# Changing a minibinder against a hemerythrin-like protein

The target is a hemerythrin-like domain-containing protein from Eubacteriales Family XII. Incertae Sedis, and the sequence used may be a single domain of it.

Target sequence: MHIYKWDESLKTDHANVDNDNHTIVKTAQTLSNLILRNDDHNKIIEAAKSLENVIFAHFELEEMMQLYSNFNNYNEHKRQHARLLKEFTRLINRIVSDPESKAHASELDRLIEQTYFDHIRKHDTEAAKYILQRDYYHN

Starting minibinder, 81 residues: MTLVEVMSKVFRIALKAKEKGINKELADFFLDAIIHFYNGLTTISETIEEVKKFDRKELEKISPEFAEAAEEFIELLEERQ

Predicted starting complex, target first:
């Protein structure tokens, strides 16, 4: 179950993007652990909703900051966020409907390690380089 | 709530208030403060100093929900100083 952790390979050099992604990963790990130990169902449901909320908040802020900075690949990044959010929302709805199913923990861990980490390494890193370079030239 | 959730909430409410013409100047102030902080243009201390300029009654002119979120934003920033 602990096949992934936050590590330095996920850093983008944008401190607040990195903090947000770290928060998302830790929130997902907490949810996965609650599911695996068949913890209180209300706690599992609350953790699932918290994960959805923090993902949505990060995507919303990141997209607004990219738009503010005139990131040239903003539309593609936003499309990737929409795809990711659909996958997360569908899984979270299944967890909320059936919190005792341990299979959801494996599904969540795969979504984080195989899909979300790829998004961080490719798209968040690209956006961070662009935003930080532009901010220097505007000041 | 986490810092990212609170920032998102303050941002979203301010943006809606601006669109509705509710205290546009205060809304713009908070939108700008969050943008500058998130992109590394201001430090935690600088951001706290800016957003503390408004008391609860001023913040409530947007909404009580906004005032609550803004105060929580300040608390979370202070924890990270």
């Amino acid at each position: 179950m602990h096949i992934y952790k936050w590590d330095e390979s996920l850093k983008t050099d944008h401190a607040n993007v990195d903090n947000d992604n770290h928060t998302i990963v830790k929130t997902a790990q907490t949810l996965s652990n609650l599911i695996l130990r068949n913890d209180d169902h209300n706690k599992i449901i609350e953790a699932a909703k918290s994960l959805e909320n923090v993902i949505f908040a990060h995507f919303e802020l990141e997209e607004m900051m990219q738009l503010y900075s005139n990131f040239n690949n903003y539309n593609e990044h936003k499309r990737q966020h929409a795809r990711l959010l659909k996958e997360f929302t569908r899984l979270i709805n299944r967890i909320v409907s059936d919190p005792e199913s341990k299979a959801h923990a494996s599904e969540l861990d795969r979504l984080i390690e195989q899909t979300y980490f790829d998004h961080i390494r490719k798209h968040d890193t690209e956006a961070a380089k662009y935003i930080l370079q532009r901010d220097y030239y505007h000041n | 709530m986490t810092l990212v959730e609170v920032m998102s909430k303050v941002f979203r409410i301010a943006l809606k208030a601006k669109e509705k013409g509710i205290n546009k100047e205060l809304a713009d102030f908070f939108l700008d403060a969050i943008i500058h902080f998130y992109n590394g243009l201001t430090t935690i201390s600088e951001t706290i100093e800016e957003v503390k300029k408004f008391d609860r009654k001023e913040l409530e002119k947007i909404s009580p929900e906004f005032a609550e979120a803004a105060e929580e934003f300040i608390e979370l920033l202070e924890e990270r100083q």

The site is mostly helical. It runs from target H14, N16 and D20 across A57, E60, L61, M64, M65 and Y68 to I131 and D135, and faces the binder's first two helices. All structures and binding changes here are computational predictions, not experimental observations. Each mutant is built on the baseline, the best design up to that point.

## Around target D20 and E60

Y to L at position 38 sharply reduces predicted binding. In the binder's second helix, Y38 hydrogen-bonds to target D20 and packs against H14, N16, V17, D20, L61 and M65. Leucine keeps the backbone hydrogen bonds to H14 and N16 but packs only on L61. It is probably too short for this spot, and it has no polar tip to offer D20.

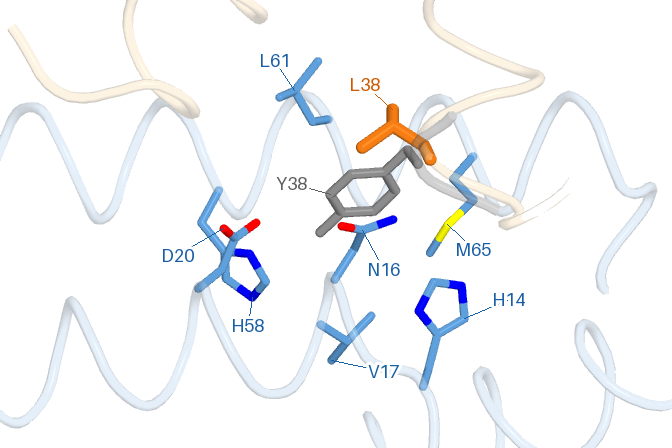
Y to L at position 38, with the old side chain in gray, the new one in orange and target residues, including V17, D20, L61 and M65, in blue. The close-ups each come from a single predicted structure, whose polar contacts are dashed; the text follows the consensus of the predictions, so the two can differ.

E to L at position 5 with S to D at position 8 leaves predicted binding essentially unchanged. In the first helix, L5 still touches target N53 and V54 but leaves A57. D8 trades serine's hydrogen bond to target E60 for packing close to that like charge, while binder R12 gains packing on E60. Gains and losses may cancel, and the starting design remains the baseline.

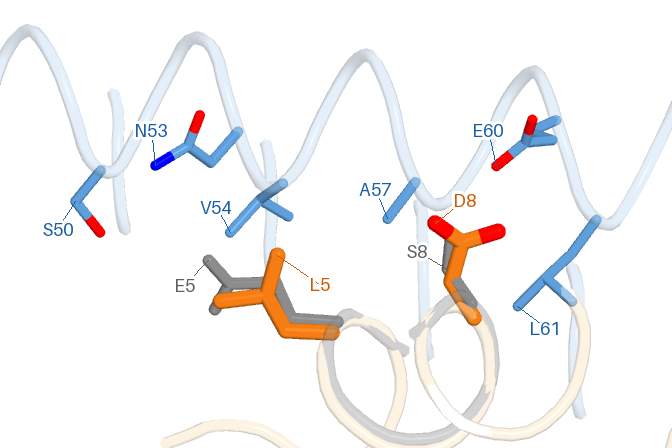
E to L at position 5 and S to D at position 8, with target N53, V54, A57 and E60.

With Y to R at position 38, predicted affinity rises. Arginine forms a salt bridge with target D20 where tyrosine had a hydrogen bond, and its long stem still lies against V17, L61 and M65. Taken with the leucine mutant, this suggests that the position needs both reach and a hydrogen-bond donor for D20, ideally a charged one. R38 is carried forward.

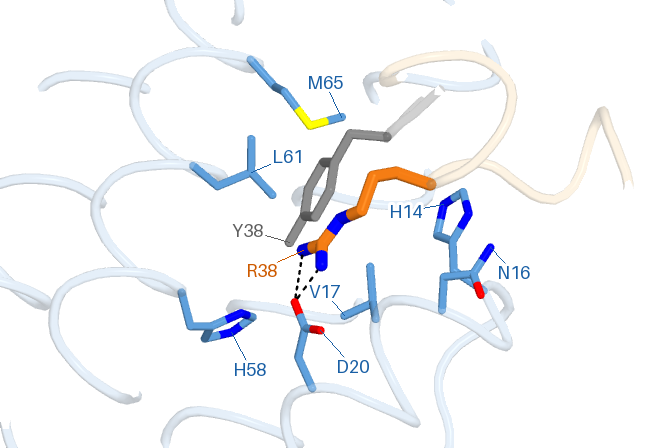
Y to R at position 38, with target V17, D20, H58, L61 and M65.

## The middle of the site and its edges

M to F at position 7 with F to I at position 11 ranks far worse. In the baseline, M7 rests on target L61, and F11 spreads over L61, M64, M65 and Y68. The mutant sits differently, with F7 on target E60 and M64 and I11 on F56, A57 and E60. Losing the broad ring over this hydrophobic patch could be the cause, as could the extra bulk at position 7.

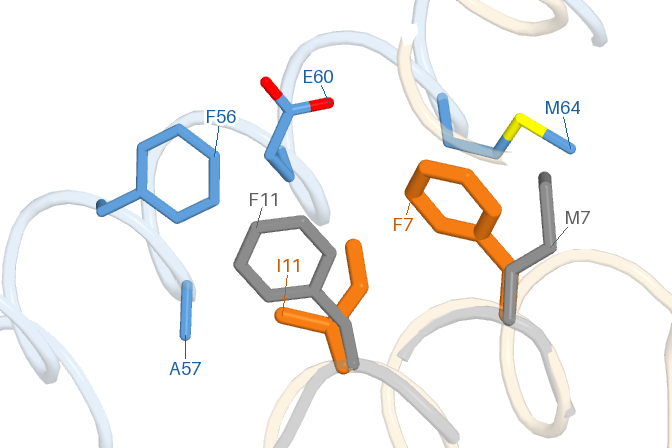
M to F at position 7 and F to I at position 11, with target F56, A57, E60 and M64 and the old binder laid onto the new pose.

Predicted affinity falls steeply for I to V at position 35 with G to A at position 40. The shorter V35 keeps target Y68 but loses M65, and A40 gives up glycine's faint contact with target H14 and N16. The binder shifts, pulling its V4 off target D20 and H58. Thinner packing or a less flexible loop might each be responsible.

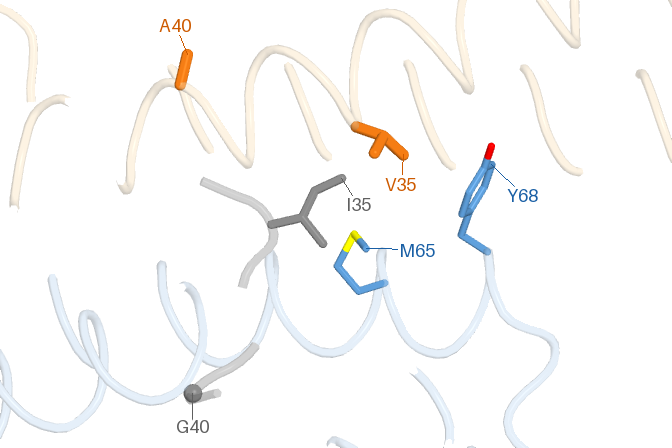
I to V at position 35 and G to A at position 40, with target M65 and Y68 and the old binder laid onto the new pose.

I to Y at position 34 with G to S at position 40 is expected to reduce affinity greatly. Binder I34 only grazes target L61, and G40 only grazes H14 and N16. The mutant cannot be placed reliably, so its contacts are unknown. Tyrosine may be too large, or the loop may depend on glycine's backbone freedom.

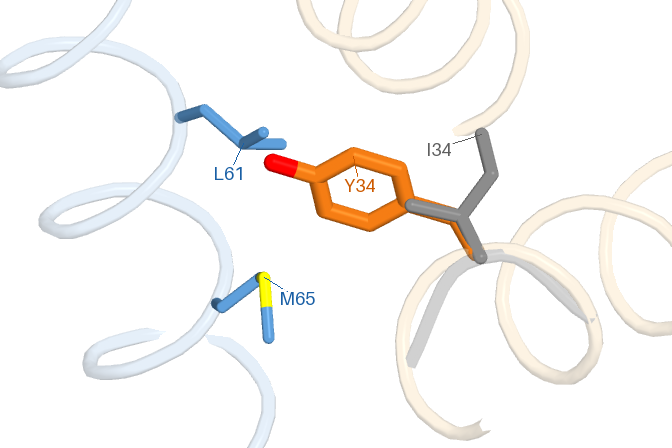
I to Y at position 34, with target L61 and M65 and the mutant laid onto the earlier design's pose.

L to K at position 41 ranks worse. This binder loop residue brushes target L132 as leucine and makes no lasting contact as lysine. A charged tip may suit that nonpolar neighbor poorly, though so faint a contact explains little.

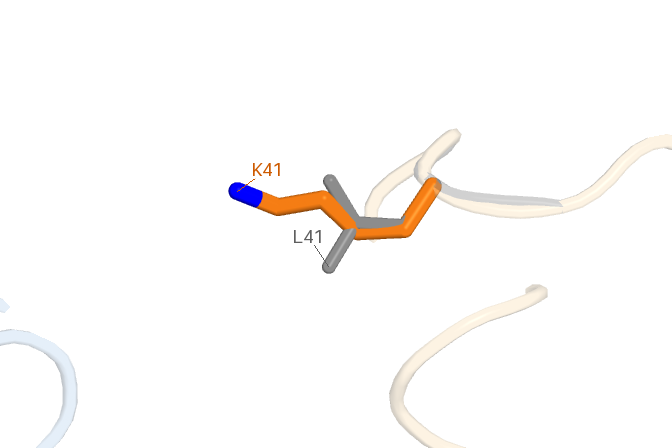
L to K at position 41, with the old binder laid onto the new pose and no target residue near enough to draw.

For S to I at position 8 with H to L at position 36, predicted affinity decreases sharply. In the baseline, S8 sits against target A57 and hydrogen-bonds to E60, and H36 hydrogen-bonds to target N139. Neither new side chain can make such bonds, and branched isoleucine may crowd A57. With no dependable pose for the mutant, these remain guesses.

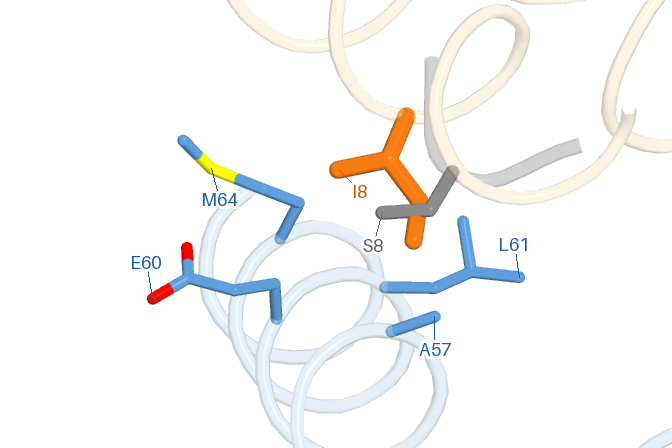
S to I at position 8, with target A57, E60, L61 and M64.

D to E at position 28 also ranks far worse. Binder D28 makes only glancing contact with target Y68, and E28 holds no steady contact. Yet the pose moves, and binder V4 leaves target D20 and H58. The local contacts do not explain why one extra methylene costs so much.

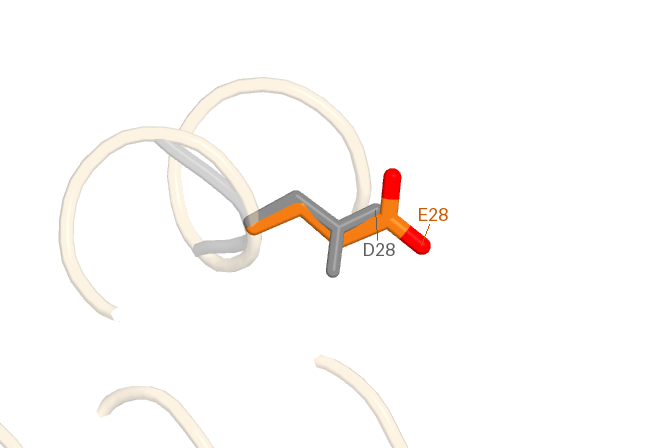
D to E at position 28, with the old binder laid onto the new pose and no target residue near enough to draw.

## Between target H14 and L132

L to F at position 31 with N to K at position 39 brings a large drop in predicted affinity. Either residue at 31 packs on target Y68. N39 makes a backbone hydrogen bond to target H14 and packs on H14, I131 and L132, whereas K39 merely skims N16 and I131. Binder R38 also loses its backbone bond to H14. The contacts point toward lysine, but the two changes are not separated.

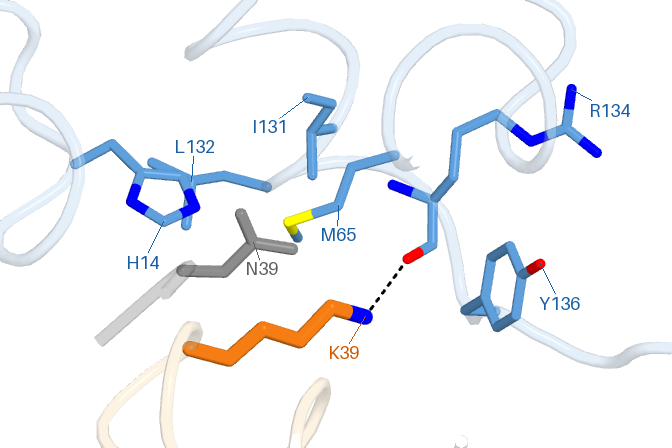
N to K at position 39, with target H14, M65, I131 and L132.

Combining I to V at position 34, N to H at position 39 and L to N at position 41 strongly reduces predicted binding. V34 meets target M64, H39 touches H14 and M65 but abandons I131 and L132, and N41 loses touch with the target. The pose shifts, again taking binder V4 from target D20 and H58, so no single change can be blamed.

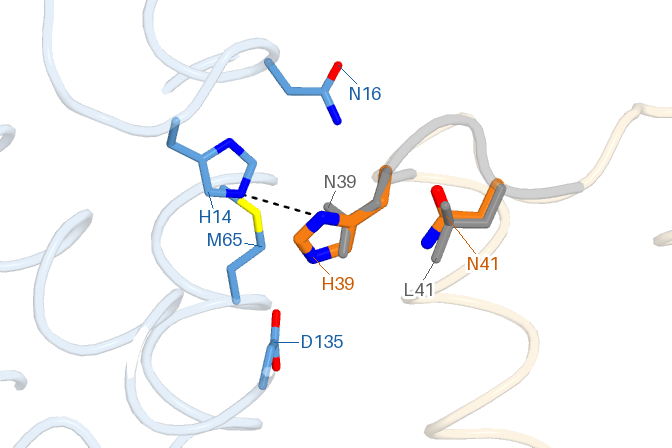
N to H at position 39 and L to N at position 41, with target H14, N16, M65 and D135 and the old binder laid onto the new pose.

K to E at position 18 with L to M at position 41 ranks about the same, and is not kept. E18 drops a faint contact with target Y68, and M41 grazes target N139 instead of L132. Both sit at the rim, which may be why they are tolerated.

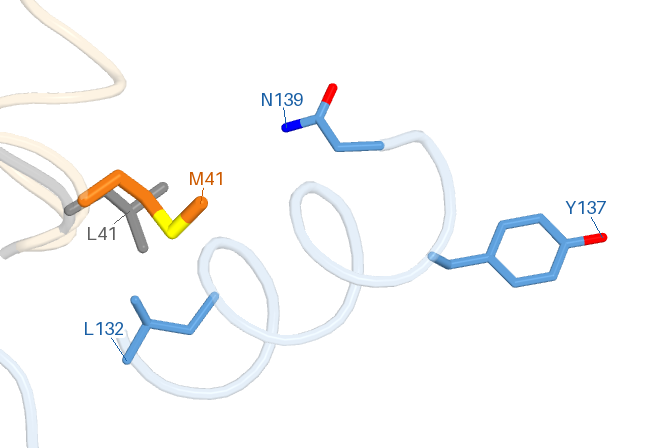
L to M at position 41, with target L132, Y137 and N139.

N to Y at position 39 with E to R at position 50 improves predicted binding. Y39 retains asparagine's contacts with target H14, I131 and L132 and adds V17, M65 and A128, so its ring seems to fill a largely hydrophobic pocket. Position 50, in the third helix, has no steady target contact before or after. Tyrosine is the likelier contributor, though it is not tested alone. Both changes join the baseline.

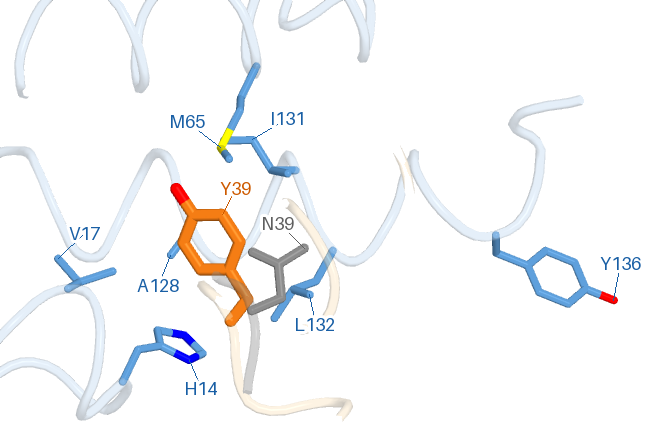
N to Y at position 39, with target H14, V17, M65, A128, I131 and L132.

Predicted affinity falls with R to K at position 12, F to L at position 37 and Y to K at position 39. K12 preserves the salt bridge to target E60. L37 still packs on target N16 but lacks the backbone hydrogen bond to it. K39 keeps only its backbone bond to target H14, and the emptied pocket is plausibly the main cost.

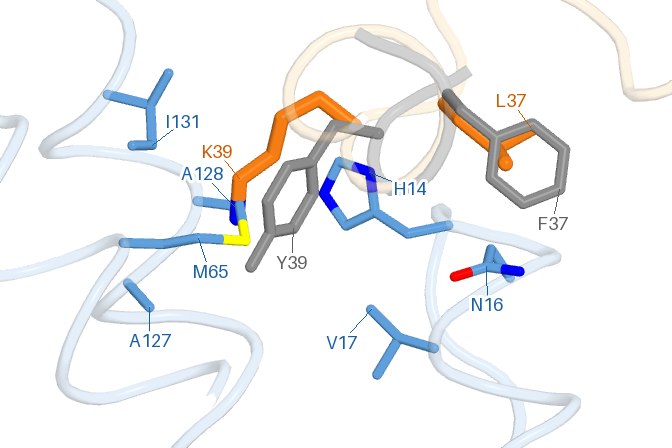
F to L at position 37 and Y to K at position 39, with target H14, N16, V17, M65 and I131.

## The first helix and the neighboring pocket

S to N at position 8 with F to I at position 11 ranks far worse. Serine's contacts with target A57 and E60 are at stake, as is the ring's cover of L61, M64, M65 and Y68, but the mutant's placement is too uncertain to read. Both mutants containing I11 fare badly, which hints that the ring matters, although each carries another change.

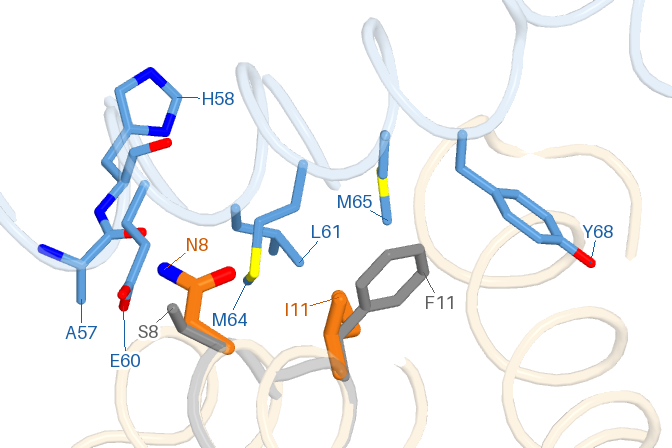
S to N at position 8 and F to I at position 11, with target A57, E60, L61, M64, M65 and Y68 and the mutant laid onto the earlier design's pose.

After L to F at position 15, predicted binding is about unchanged. The side chain moves from target M64 to L67 and Y68, while binder Y39 loses target M65. One hydrophobic contact appears to substitute for another, and the baseline keeps leucine.

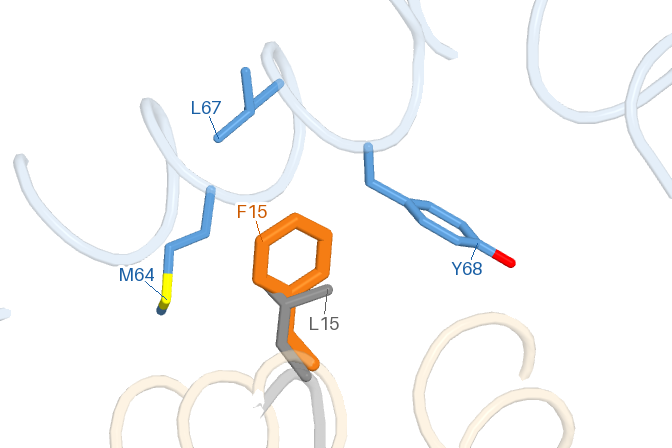
L to F at position 15, with target M64, L67 and Y68.

Together, S to A at position 8, F to Y at position 29 and L to V at position 41 are expected to enhance affinity. A8 stays on target A57 without the hydrogen bond to E60, so that bond looks dispensable. Position 29 stays clear of the target, V41 touches target L132 more lightly than leucine did, and binder L15 gains target Y68. These contacts do not clearly explain the gain, though alanine may stabilize the helix. All three changes are carried forward.

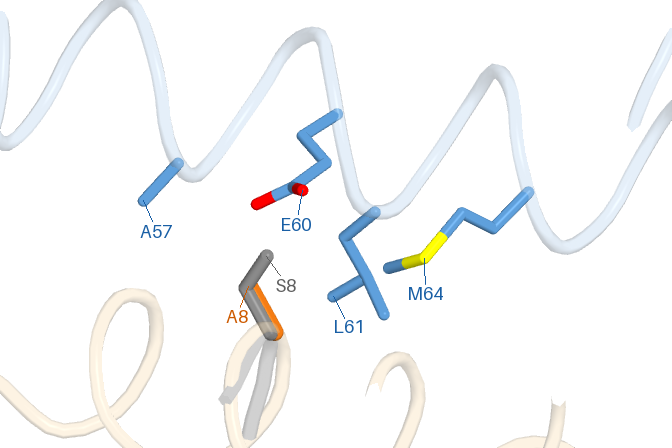
S to A at position 8, with target A57, E60, L61 and M64.

V to F at position 4, R to K at position 12 and Y to L at position 39 together lower predicted affinity greatly. F4 keeps target D20 but loses H58, and K12 maintains the E60 salt bridge. L39 packs on target M65, A128, I131 and L132 but loses H14 and V17. A half-filled pocket and an oversized residue at position 4 may both contribute.

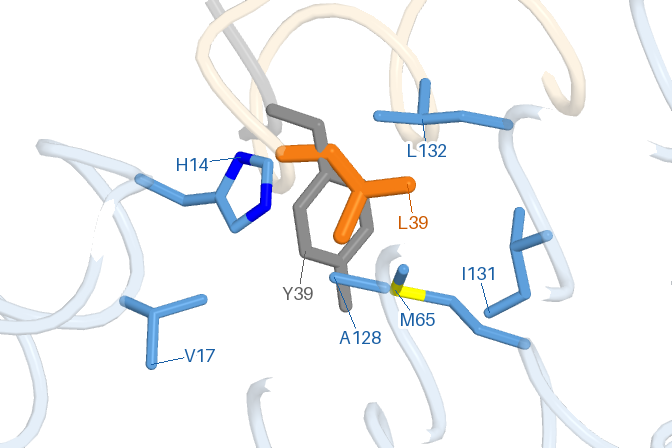
Y to L at position 39, with target H14, V17, M65, A128, I131 and L132.

## What this target wants

The best design carries A8, Y29, R38, Y39, V41 and R50. It ranks far better than the start, and its predicted interface is confident.

Final sequence: MTLVEVMAKVFRIALKAKEKGINKELADYFLDAIIHFRYGVTTISETIERVKKFDRKELEKISPEFAEAAEEFIELLEERQ

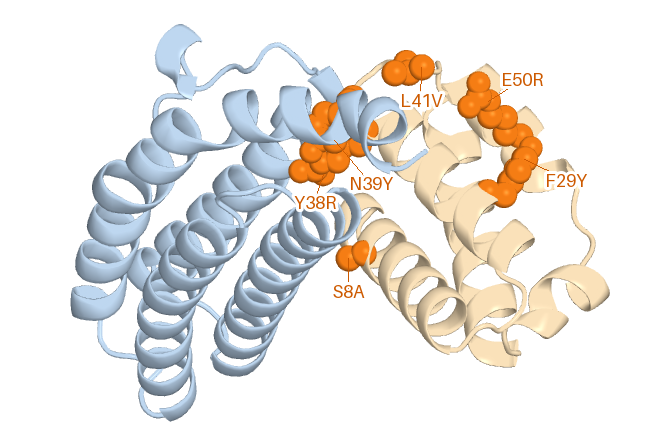
The final complex, with the target in pale blue, the binder in pale orange and side chains that differ from the start as orange spheres.

The predictions favor a long, positively charged side chain at binder position 38, pairing with target D20 while lying over V17, L61 and M65. This is the best-isolated lesson. At position 39 they favor tyrosine, spanning the pocket from target H14 and V17 to I131 and L132. Binder F11 and I35, flanked by M7, L15 and L31, supply hydrophobic cover for target L61, M64, M65 and Y68. A compact V4 fits by target D20 and H58, a small residue at position 8 suits A57, and a basic one at position 12 pairs with E60.

The predictions argue against leucine at binder position 38, glutamate at 28 and lysine at 41. Less certainly, since these changes come only in combinations, they also argue against shrinking F11 or I35, replacing G40, and putting lysine, histidine or leucine at position 39.